# Editing a minibinder against a DNA repair methyltransferase

The starting design is a helical minibinder of 68 residues. Its target is methylated-DNA--[protein]-cysteine S-methyltransferase, a DNA repair enzyme, from the Terrabacteria group.

Target sequence: MKEETITVHGYHFRVCYEGEEIDGIYRTEQKGKKAGSPVVQKLESQLKEYWEGERKYFDVKLQMKGTDFQIACWKALLKIPYGETRSYQEIASMVGKEKACRAVGQAIHQNPFIIVVPCHRVISKNGSLGGYFYGEDMKRHLLEIEKSEPSHGIIDYRK

Starting design: QSPFALLPRYSEAELLALARRYLTPAEYERFAEVVRAIRSGDPEKLAEFGGSPADHDLFFKLYREVNR

Co-folded model of the target and the binder:
Amino acid sequence: MKEETITVHGYHFRVCYEGEEIDGIYRTEQKGKKAGSPVVQKLESQLKEYWEGERKYFDVKLQMKGTDFQIACWKALLKIPYGETRSYQEIASMVGKEKACRAVGQAIHQNPFIIVVPCHRVISKNGSLGGYFYGEDMKRHLLEIEKSEPSHGIIDYRK
Amino acid sequence: QSPFALLPRYSEAELLALARRYLTPAEYERFAEVVRAIRSGDPEKLAEFGGSPADHDLFFKLYREVNR
């Protein structure tokens, strides 16, 4: 596993990769360097576009490794549109495990691809941010970036 | 390959024993708090607990020592 540290918008990220696939994106206190590998350069560029409000979706290849249940939860996160949020219960319903909200919470908090797999879009039913082991400061900033004028019809996104 | 792969691989007791072996006492105390919060699985408790970039660095530090 290869690793580089990058800095985008004042946030430092540890990027783990193998070949042209990303194995993980994590927060770190270590200041980053200019990205050296093509896959990390691509991710860095897309993160910059995202922070500037110019990108809503990422075009990078992820190597998801986890249990079938974890991967299902992370794929359900990818279905949450930019600028929208879901509850933990809604994610549990999406993966067909309506009674497993605690296990869904565990899987979401173990998301190995910060920002690109959008766990920041999951909030508690009461509207609180919920836990974000990548830092609540960043979760708030990510939600603020995506909070252009809210889609006026999002009421129907609860399925 | 993920440092979070330590969580399903080890019981809480085993994970804390590894942390006690490889982390400083202050790092251990914080790591133990984070592990207990994650294993609770309660989104509301996780919301109250919070986290930081340093918590990820602790998981990476332990992961590297265990896989050295």
């Amino acid at each position: 596993m290869k690793e580089e540290t990058i800095t985008v918008h004042g946030y430092h990220f540890r990027v783990c990769y193998e070949g042209e696939e990303i194995d993980g994106i994590y927060r770190t206190e270590q200041k980053g360097k200019k990205a050296g590998s093509p896959v990390v350069q691509k991710l860095e560029s897309q993160l910059k576009e995202y922070w500037e409000g110019e990108r809503k979706y990422f075009d990078v290849k992820l190597q998801m490794k986890g249990t079938d249940f974890q991967i299902a939860c992370w794929k359900a996160l990818l279905k949450i549109p930019y600028g929208e949020t879901r509850s933990y219960q809604e994610i549990a319903s999406m993966v067909g495990k309506e009674k497993a909200c605690r296990a869904v919470g565990q899987a979401i908090h173990q998301n190995p691809f910060i920002i690109v797999v959008p766990c920041h879009r999951v909030i508690s039913k009461n509207g609180s941010l919920g836990g974000y082991f990548y830092g609540e400061d960043m979760k708030r900033h990510l939600l603020e970036i995506e909070k252009s004028e809210p889609s006026h019809g999002i009421i129907d996104y609860r399925k | 390959q993920s440092p979070f792969a330590l969580l399903p691989r080890y019981s809480e007791a085993e994970l804390l024993a590894l942390a006690r072996r490889y982390l400083t006492p202050a790092e251990y105390e914080r790591f133990a708090e984070v592990v207990r919060a994650i294993r609770s699985g309660d989104p509301e408790k996780l919301a109250e607990f919070g986290g930081s970039p340093a918590d990820h660095d602790l998981f990476f530090k332990l992961y590297r020592e265990v896989n050295r």

The binder's fifth helix lies against target strand residues Arg14, Cys16, Tyr26 and Arg27 and the adjoining loop. Its first helix reaches target Tyr26 and Gln110, while its third and fourth meet the surface around target Tyr88, Gln106, His109 and Phe133.

All structures and binding effects here are computed estimates, and none has been measured. Each mutant is built on, and compared with, the best design so far, called the working design.

## Glutamate in place of Asp57

Binder Asp57, on the fifth helix, forms a salt bridge with target Arg14 and hydrogen bonds to Thr28 and the Glu29 backbone. As a variant of the working design, this mutant is predicted to be a far weaker binder. It has no reliable placement on the target. The charge is unchanged, so the extra length probably spoils a closely spaced polar network.

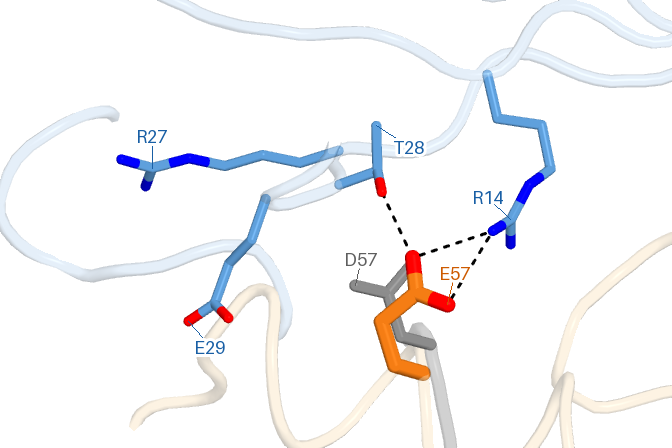
Glutamate in place of Asp57 near target Arg14, Arg27, Thr28 and Glu29, with the old side chain gray, the new one orange and target residues blue. Throughout, dashed lines are the polar contacts of just the one model drawn; the text goes by what most predictions agree on, which may be fewer bonds.

## Phenylalanine in place of Pro53, valine in place of Phe60

On the same helix, Pro53 rests against target Arg27, Thr28 and Glu29, and Phe60 covers target Arg14, Cys16 and Tyr26. Bearing both substitutions, the binder is expected to bind much less strongly. Its position becomes uncertain. Crowding at 53 or lost coverage at 60 could each be responsible.

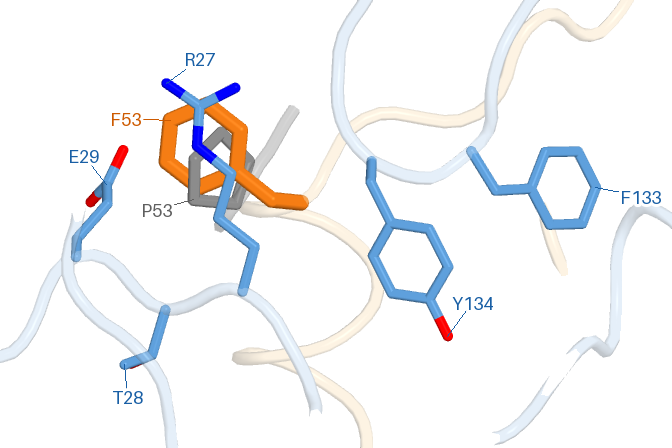
Phenylalanine in place of Pro53, with target Arg27, Thr28, Glu29, Phe133 and Tyr134.

## Lysine in place of Leu46

Leu46 touches target His109 and Phe133. This fourth-helix edit weakens predicted binding, and no dependable binding arrangement emerges. A charged side chain is probably costly to bury between those rings.

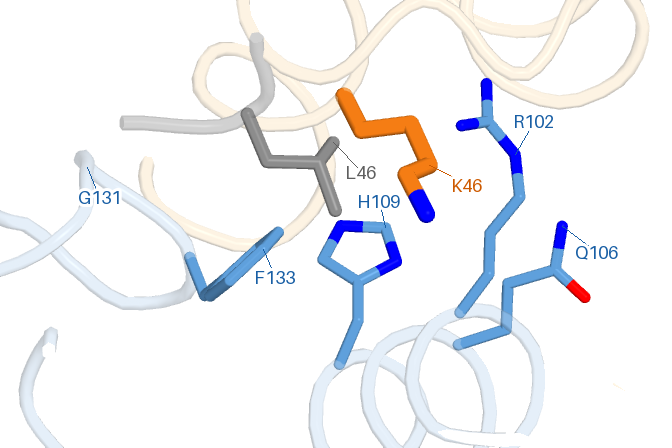
Lysine in place of Leu46, with target Arg102, Gln106, His109, Gly131 and Phe133.

## Glutamine in place of Ile38

Ile38, on the third helix, leans on target Phe133. Glutamine yields a binder modelled to grip the target more firmly, and it becomes the working design. Gln38 hydrogen bonds to target Gln110 and, through its own backbone, to Gln106. Binder Val34 and Leu46 lose touch with target Phe133, while Leu46 gains Gly105. An amide seems to suit this polar neighborhood well enough to outweigh the lost hydrophobic contact.

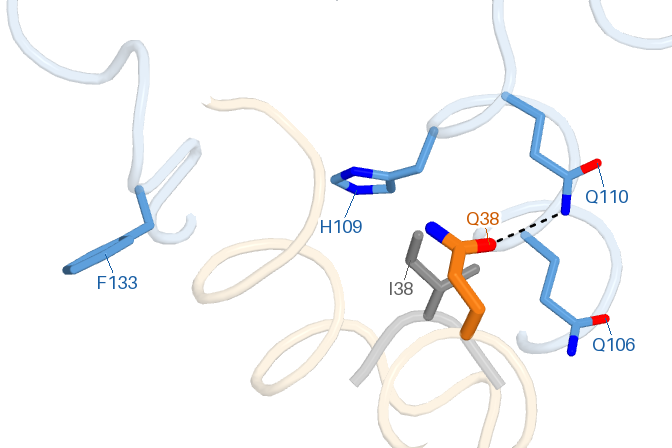
Glutamine in place of Ile38, with target Gln106, His109, Gln110 and Phe133.

## Leucine in place of Asp57

Asp57 still links target Arg14, Thr28 and Glu29. Taken alone, leucine here may well bind far less tightly, by prediction. The mutant cannot be placed with confidence. Leucine is close to aspartate in shape but cannot make its polar bonds, so together with glutamate it suggests that both reach and chemistry matter.

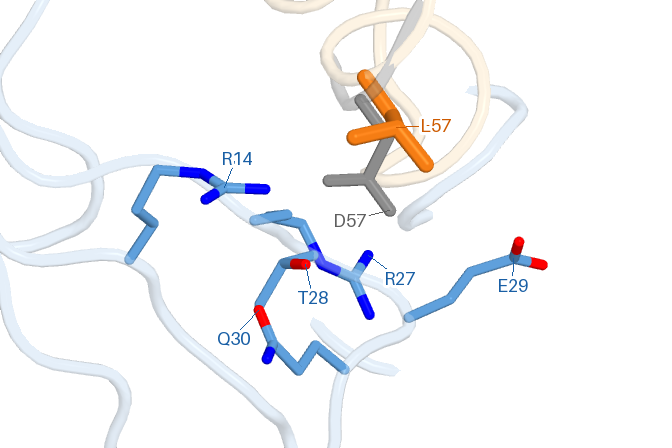
Leucine in place of Asp57, laid onto the earlier design's pose, with target Arg14, Arg27, Thr28, Glu29 and Gln30.

## Asparagine in place of Pro8

Pro8, in the first helix, has no steady contact with the target. The asparagine variant is a stronger predicted binder and is carried forward alongside Gln38. Asn8 hydrogen bonds to target Gln110, which proline's side chain cannot do, and that plausibly explains the gain.

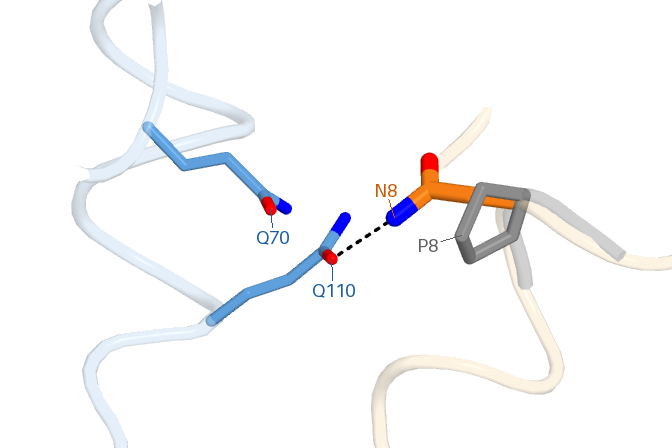
Asparagine in place of Pro8, with target Gln70 and Gln110.

## Glutamine in place of Pro43

Pro43, in the fourth helix, sits against target Tyr88. Bearing glutamine, the binder is computed to bind with about the same strength, and the working design stays as it is. Gln43 also meets Tyr88, so that contact apparently does not require proline.

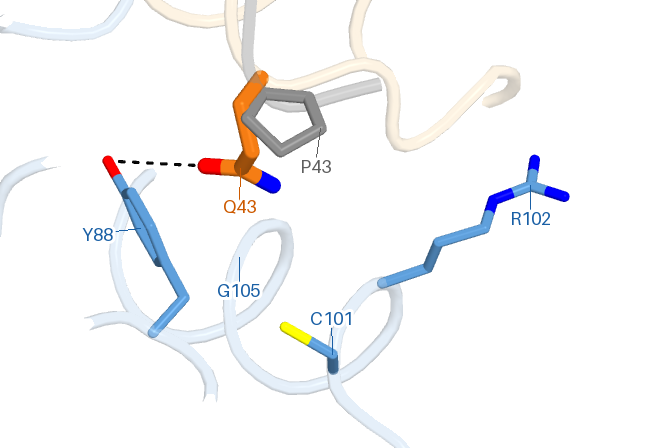
Glutamine in place of Pro43, with target Tyr88, Cys101, Arg102 and Gly105.

## Isoleucine in place of Phe4

Phe4 spans target Tyr26 and Gln110. This first-helix edit weakens modelled binding. Ile4 keeps Gln110 but loses Tyr26, as does binder Ser2, and Asn8 switches from target Gln110 to Gln70. New contacts with target Phe133 do not compensate. The aromatic ring's reach probably holds this end of the binder in position.

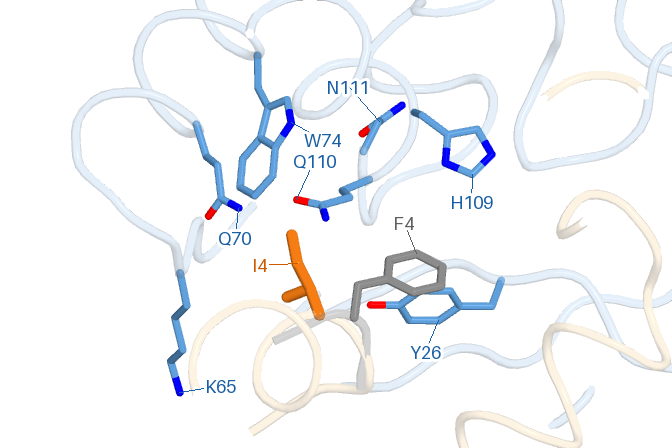
Isoleucine in place of Phe4, with target Tyr26, Lys65, Gln70, Trp74, His109, Gln110 and Asn111.

## Phenylalanine in place of Leu23

Leu23 lies in a binder loop away from the target. Phenylalanine yields a binder expected to grip about as firmly, and it is not kept. The new ring makes no steady contact either, which likely explains the indifference.

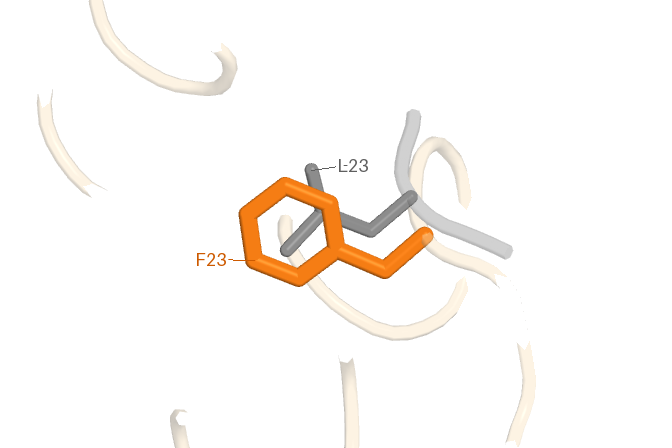
Phenylalanine in place of Leu23, with no target residue close enough to draw.

## Histidine in place of Phe49

Phe49, in the fourth helix, hydrogen bonds through its backbone to target His109. Taken alone, the histidine mutant may well bind less tightly in the model. The bond disappears, although other binder residues gain contacts with target Gly130 and Phe133. Since histidine has the same backbone, the effect is presumably indirect, perhaps a shift in how the helix sits.

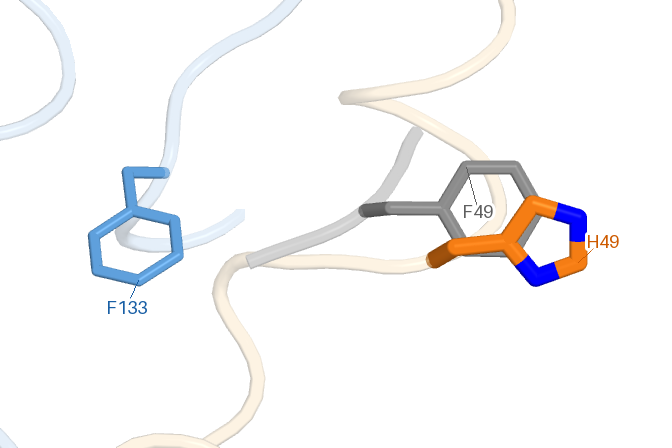
Histidine in place of Phe49, with target Phe133.

## Glutamine in place of Pro43, arginine in place of Phe59

Pro43 meets target Tyr88, while Phe59, on the fifth helix, has no steady target contact. This variant of the working design is predicted to be a weaker binder. Gln43 keeps Tyr88, Arg59 only grazes target His109, and binder Ser2 loses its bond to target Tyr26. Glutamine alone was neutral, which points to arginine, possibly because it disturbs the binder's own packing.

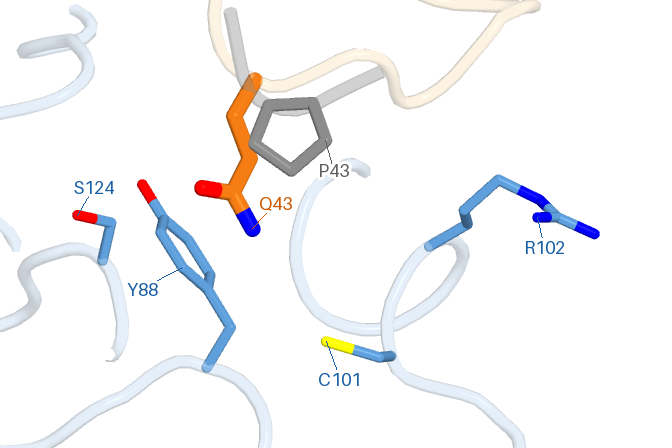
Glutamine in place of Pro43, with target Tyr88, Cys101, Arg102 and Ser124.

## Isoleucine in place of Gln38

In the working design, Gln38 now hydrogen bonds to target Gln106 and His109 and lies against Gln110. With isoleucine restored, the binder is expected to bind much less strongly. Ile38 touches His109 and Gln110 without hydrogen bonding, and binder Asn8 trades target Gln110 for Gln70. This supports the idea that the site needs a polar partner.

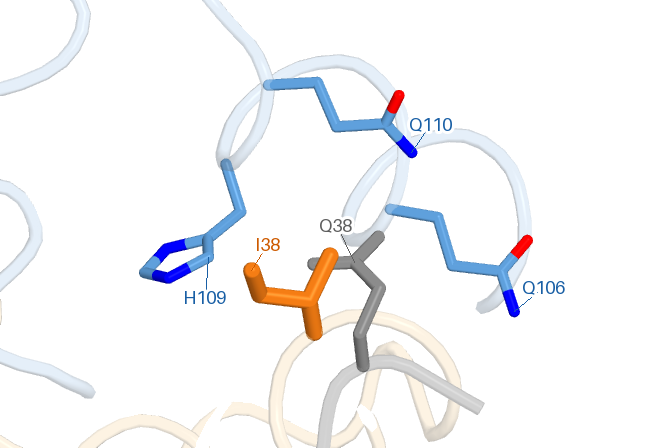
Isoleucine in place of Gln38, with target Gln106, His109 and Gln110.

## Serine in place of Gly50, phenylalanine in place of Ser52

In the loop before the fifth helix, Gly50 brushes target His109 and Ser52 brushes target Arg27. These loop edits strengthen predicted binding, and both join the working design. Phe52 settles against target Tyr134 and Gly135, while Ser50 lightly touches His109 and Glu136. Binder Gly51 gains a backbone hydrogen bond to target Arg27, and binder Arg39 loses its bond to target Gln106. The new aromatic contact is an appealing explanation, but neither edit is tested separately.

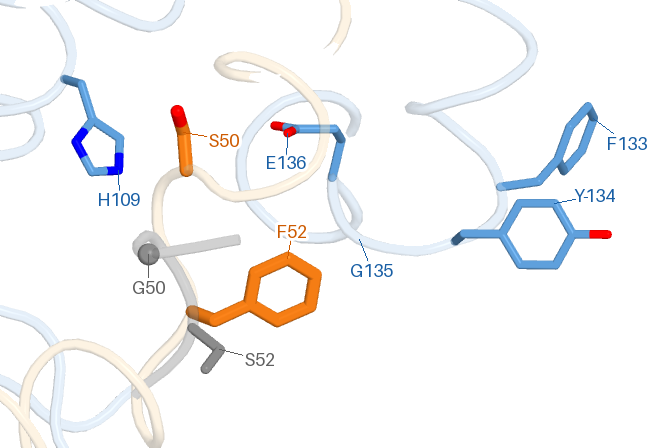
Serine in place of Gly50 and phenylalanine in place of Ser52, with target His109, Phe133, Tyr134, Gly135 and Glu136.

## Arginine in place of Ser50

Ser50 makes only glancing contact with target His109 and Glu136. Arginine yields a binder computed to grip less firmly. It forms a salt bridge with Glu136, but the backbone bonds from binder Phe49 to target His109 and from binder Gly51 to target Arg27 are lost. Accommodating the long side chain probably displaces the loop, costing more than the charge pair returns.

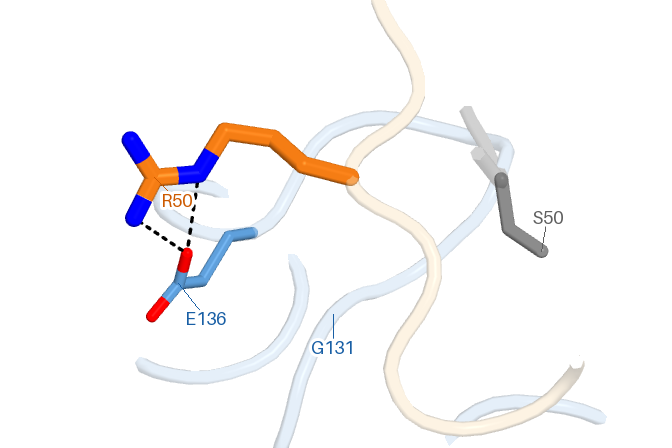
Arginine in place of Ser50, with the old binder laid onto the new pose and target Gly131 and Glu136 drawn.

## Phenylalanine in place of Leu7, leucine in place of Pro43

Leu7 rests on target Gln110, and Pro43 on target Tyr88. Taken together, these edits may well loosen predicted binding. Phe7 hardly reaches Gln110, while Leu43 keeps Tyr88 and adds Cys101. Binder Gln38 gains hydrogen bonds, but binder Glu44 and Phe49 lose theirs to target Ser124 and His109. The added bulk may shift the binder, though neither edit can be singled out.

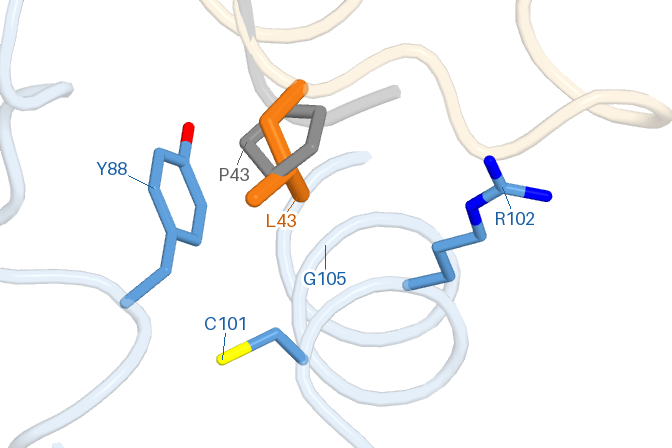
Leucine in place of Pro43, with target Tyr88, Cys101, Arg102 and Gly105.

## Isoleucine in place of Gln38, glutamate in place of Ala47

Gln38 engages target Gln106 and His109, and Ala47, on the fourth helix, skims target Tyr88. This variant is modelled as a far weaker binder than the working design. Ile38 returns to target Phe133, Glu47 lands near the like-charged target Glu136, and the fourth helix loses contacts with target Tyr88, His109 and Ser124. Isoleucine was already costly alone on an earlier design, so any added harm from repulsion is uncertain.

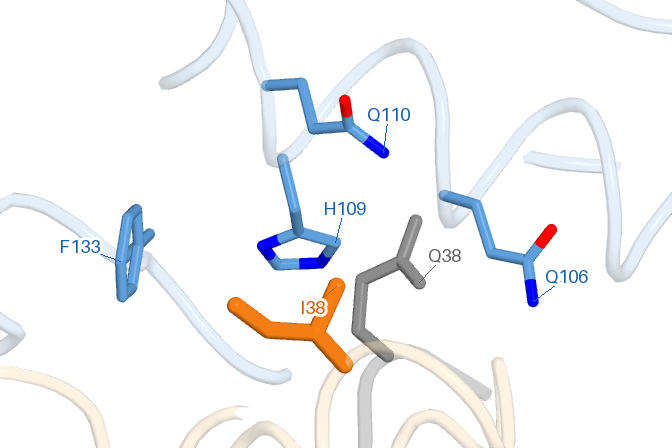
Isoleucine in place of Gln38, with target Gln106, His109, Gln110 and Phe133.

## What this target wants

The best design carries Asn8, Gln38, Ser50 and Phe52. It has a confidently modelled interface and is predicted to bind far better than the start.

Final design: QSPFALLNRYSEAELLALARRYLTPAEYERFAEVVRAQRSGDPEKLAEFSGFPADHDLFFKLYREVNR

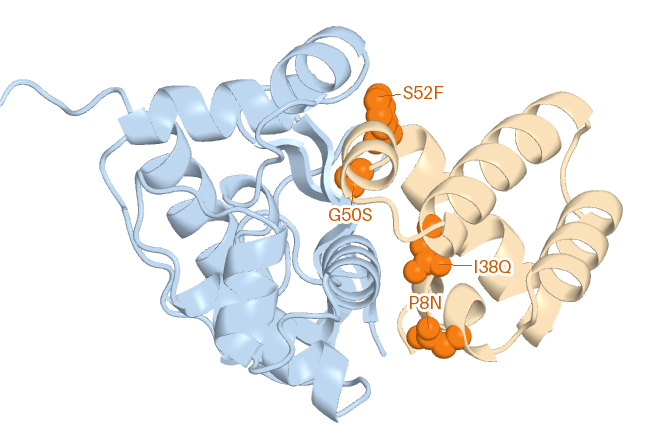
The final complex, with the target pale blue, the binder pale orange and side chains that differ from the start as orange spheres.

The predictions favor a short, acidic aspartate at binder position 57, facing target Arg14 and Thr28. They favor keeping its neighbors Pro53 and Phe60, although these were only changed together. Along target Gln106, His109 and Gln110, they prefer amides at binder positions 8 and 38.

Nonpolar side chains are favored elsewhere in the binder: Phe4 against target Tyr26, Leu46 against target His109, and Phe49 where the backbone bonds to that histidine. The loop fares best with a small serine at 50 paired with an aromatic ring at 52, which covers target Tyr134. Binder position 43 tolerates glutamine, and 23 tolerates phenylalanine.

The predictions argue against lengthening or neutralizing Asp57, isoleucine at 4 or 38, lysine at 46, and arginine at 50 or, probably, 59. Contact with target Phe133 appears dispensable, since several mutants gain it and are still predicted to bind more weakly.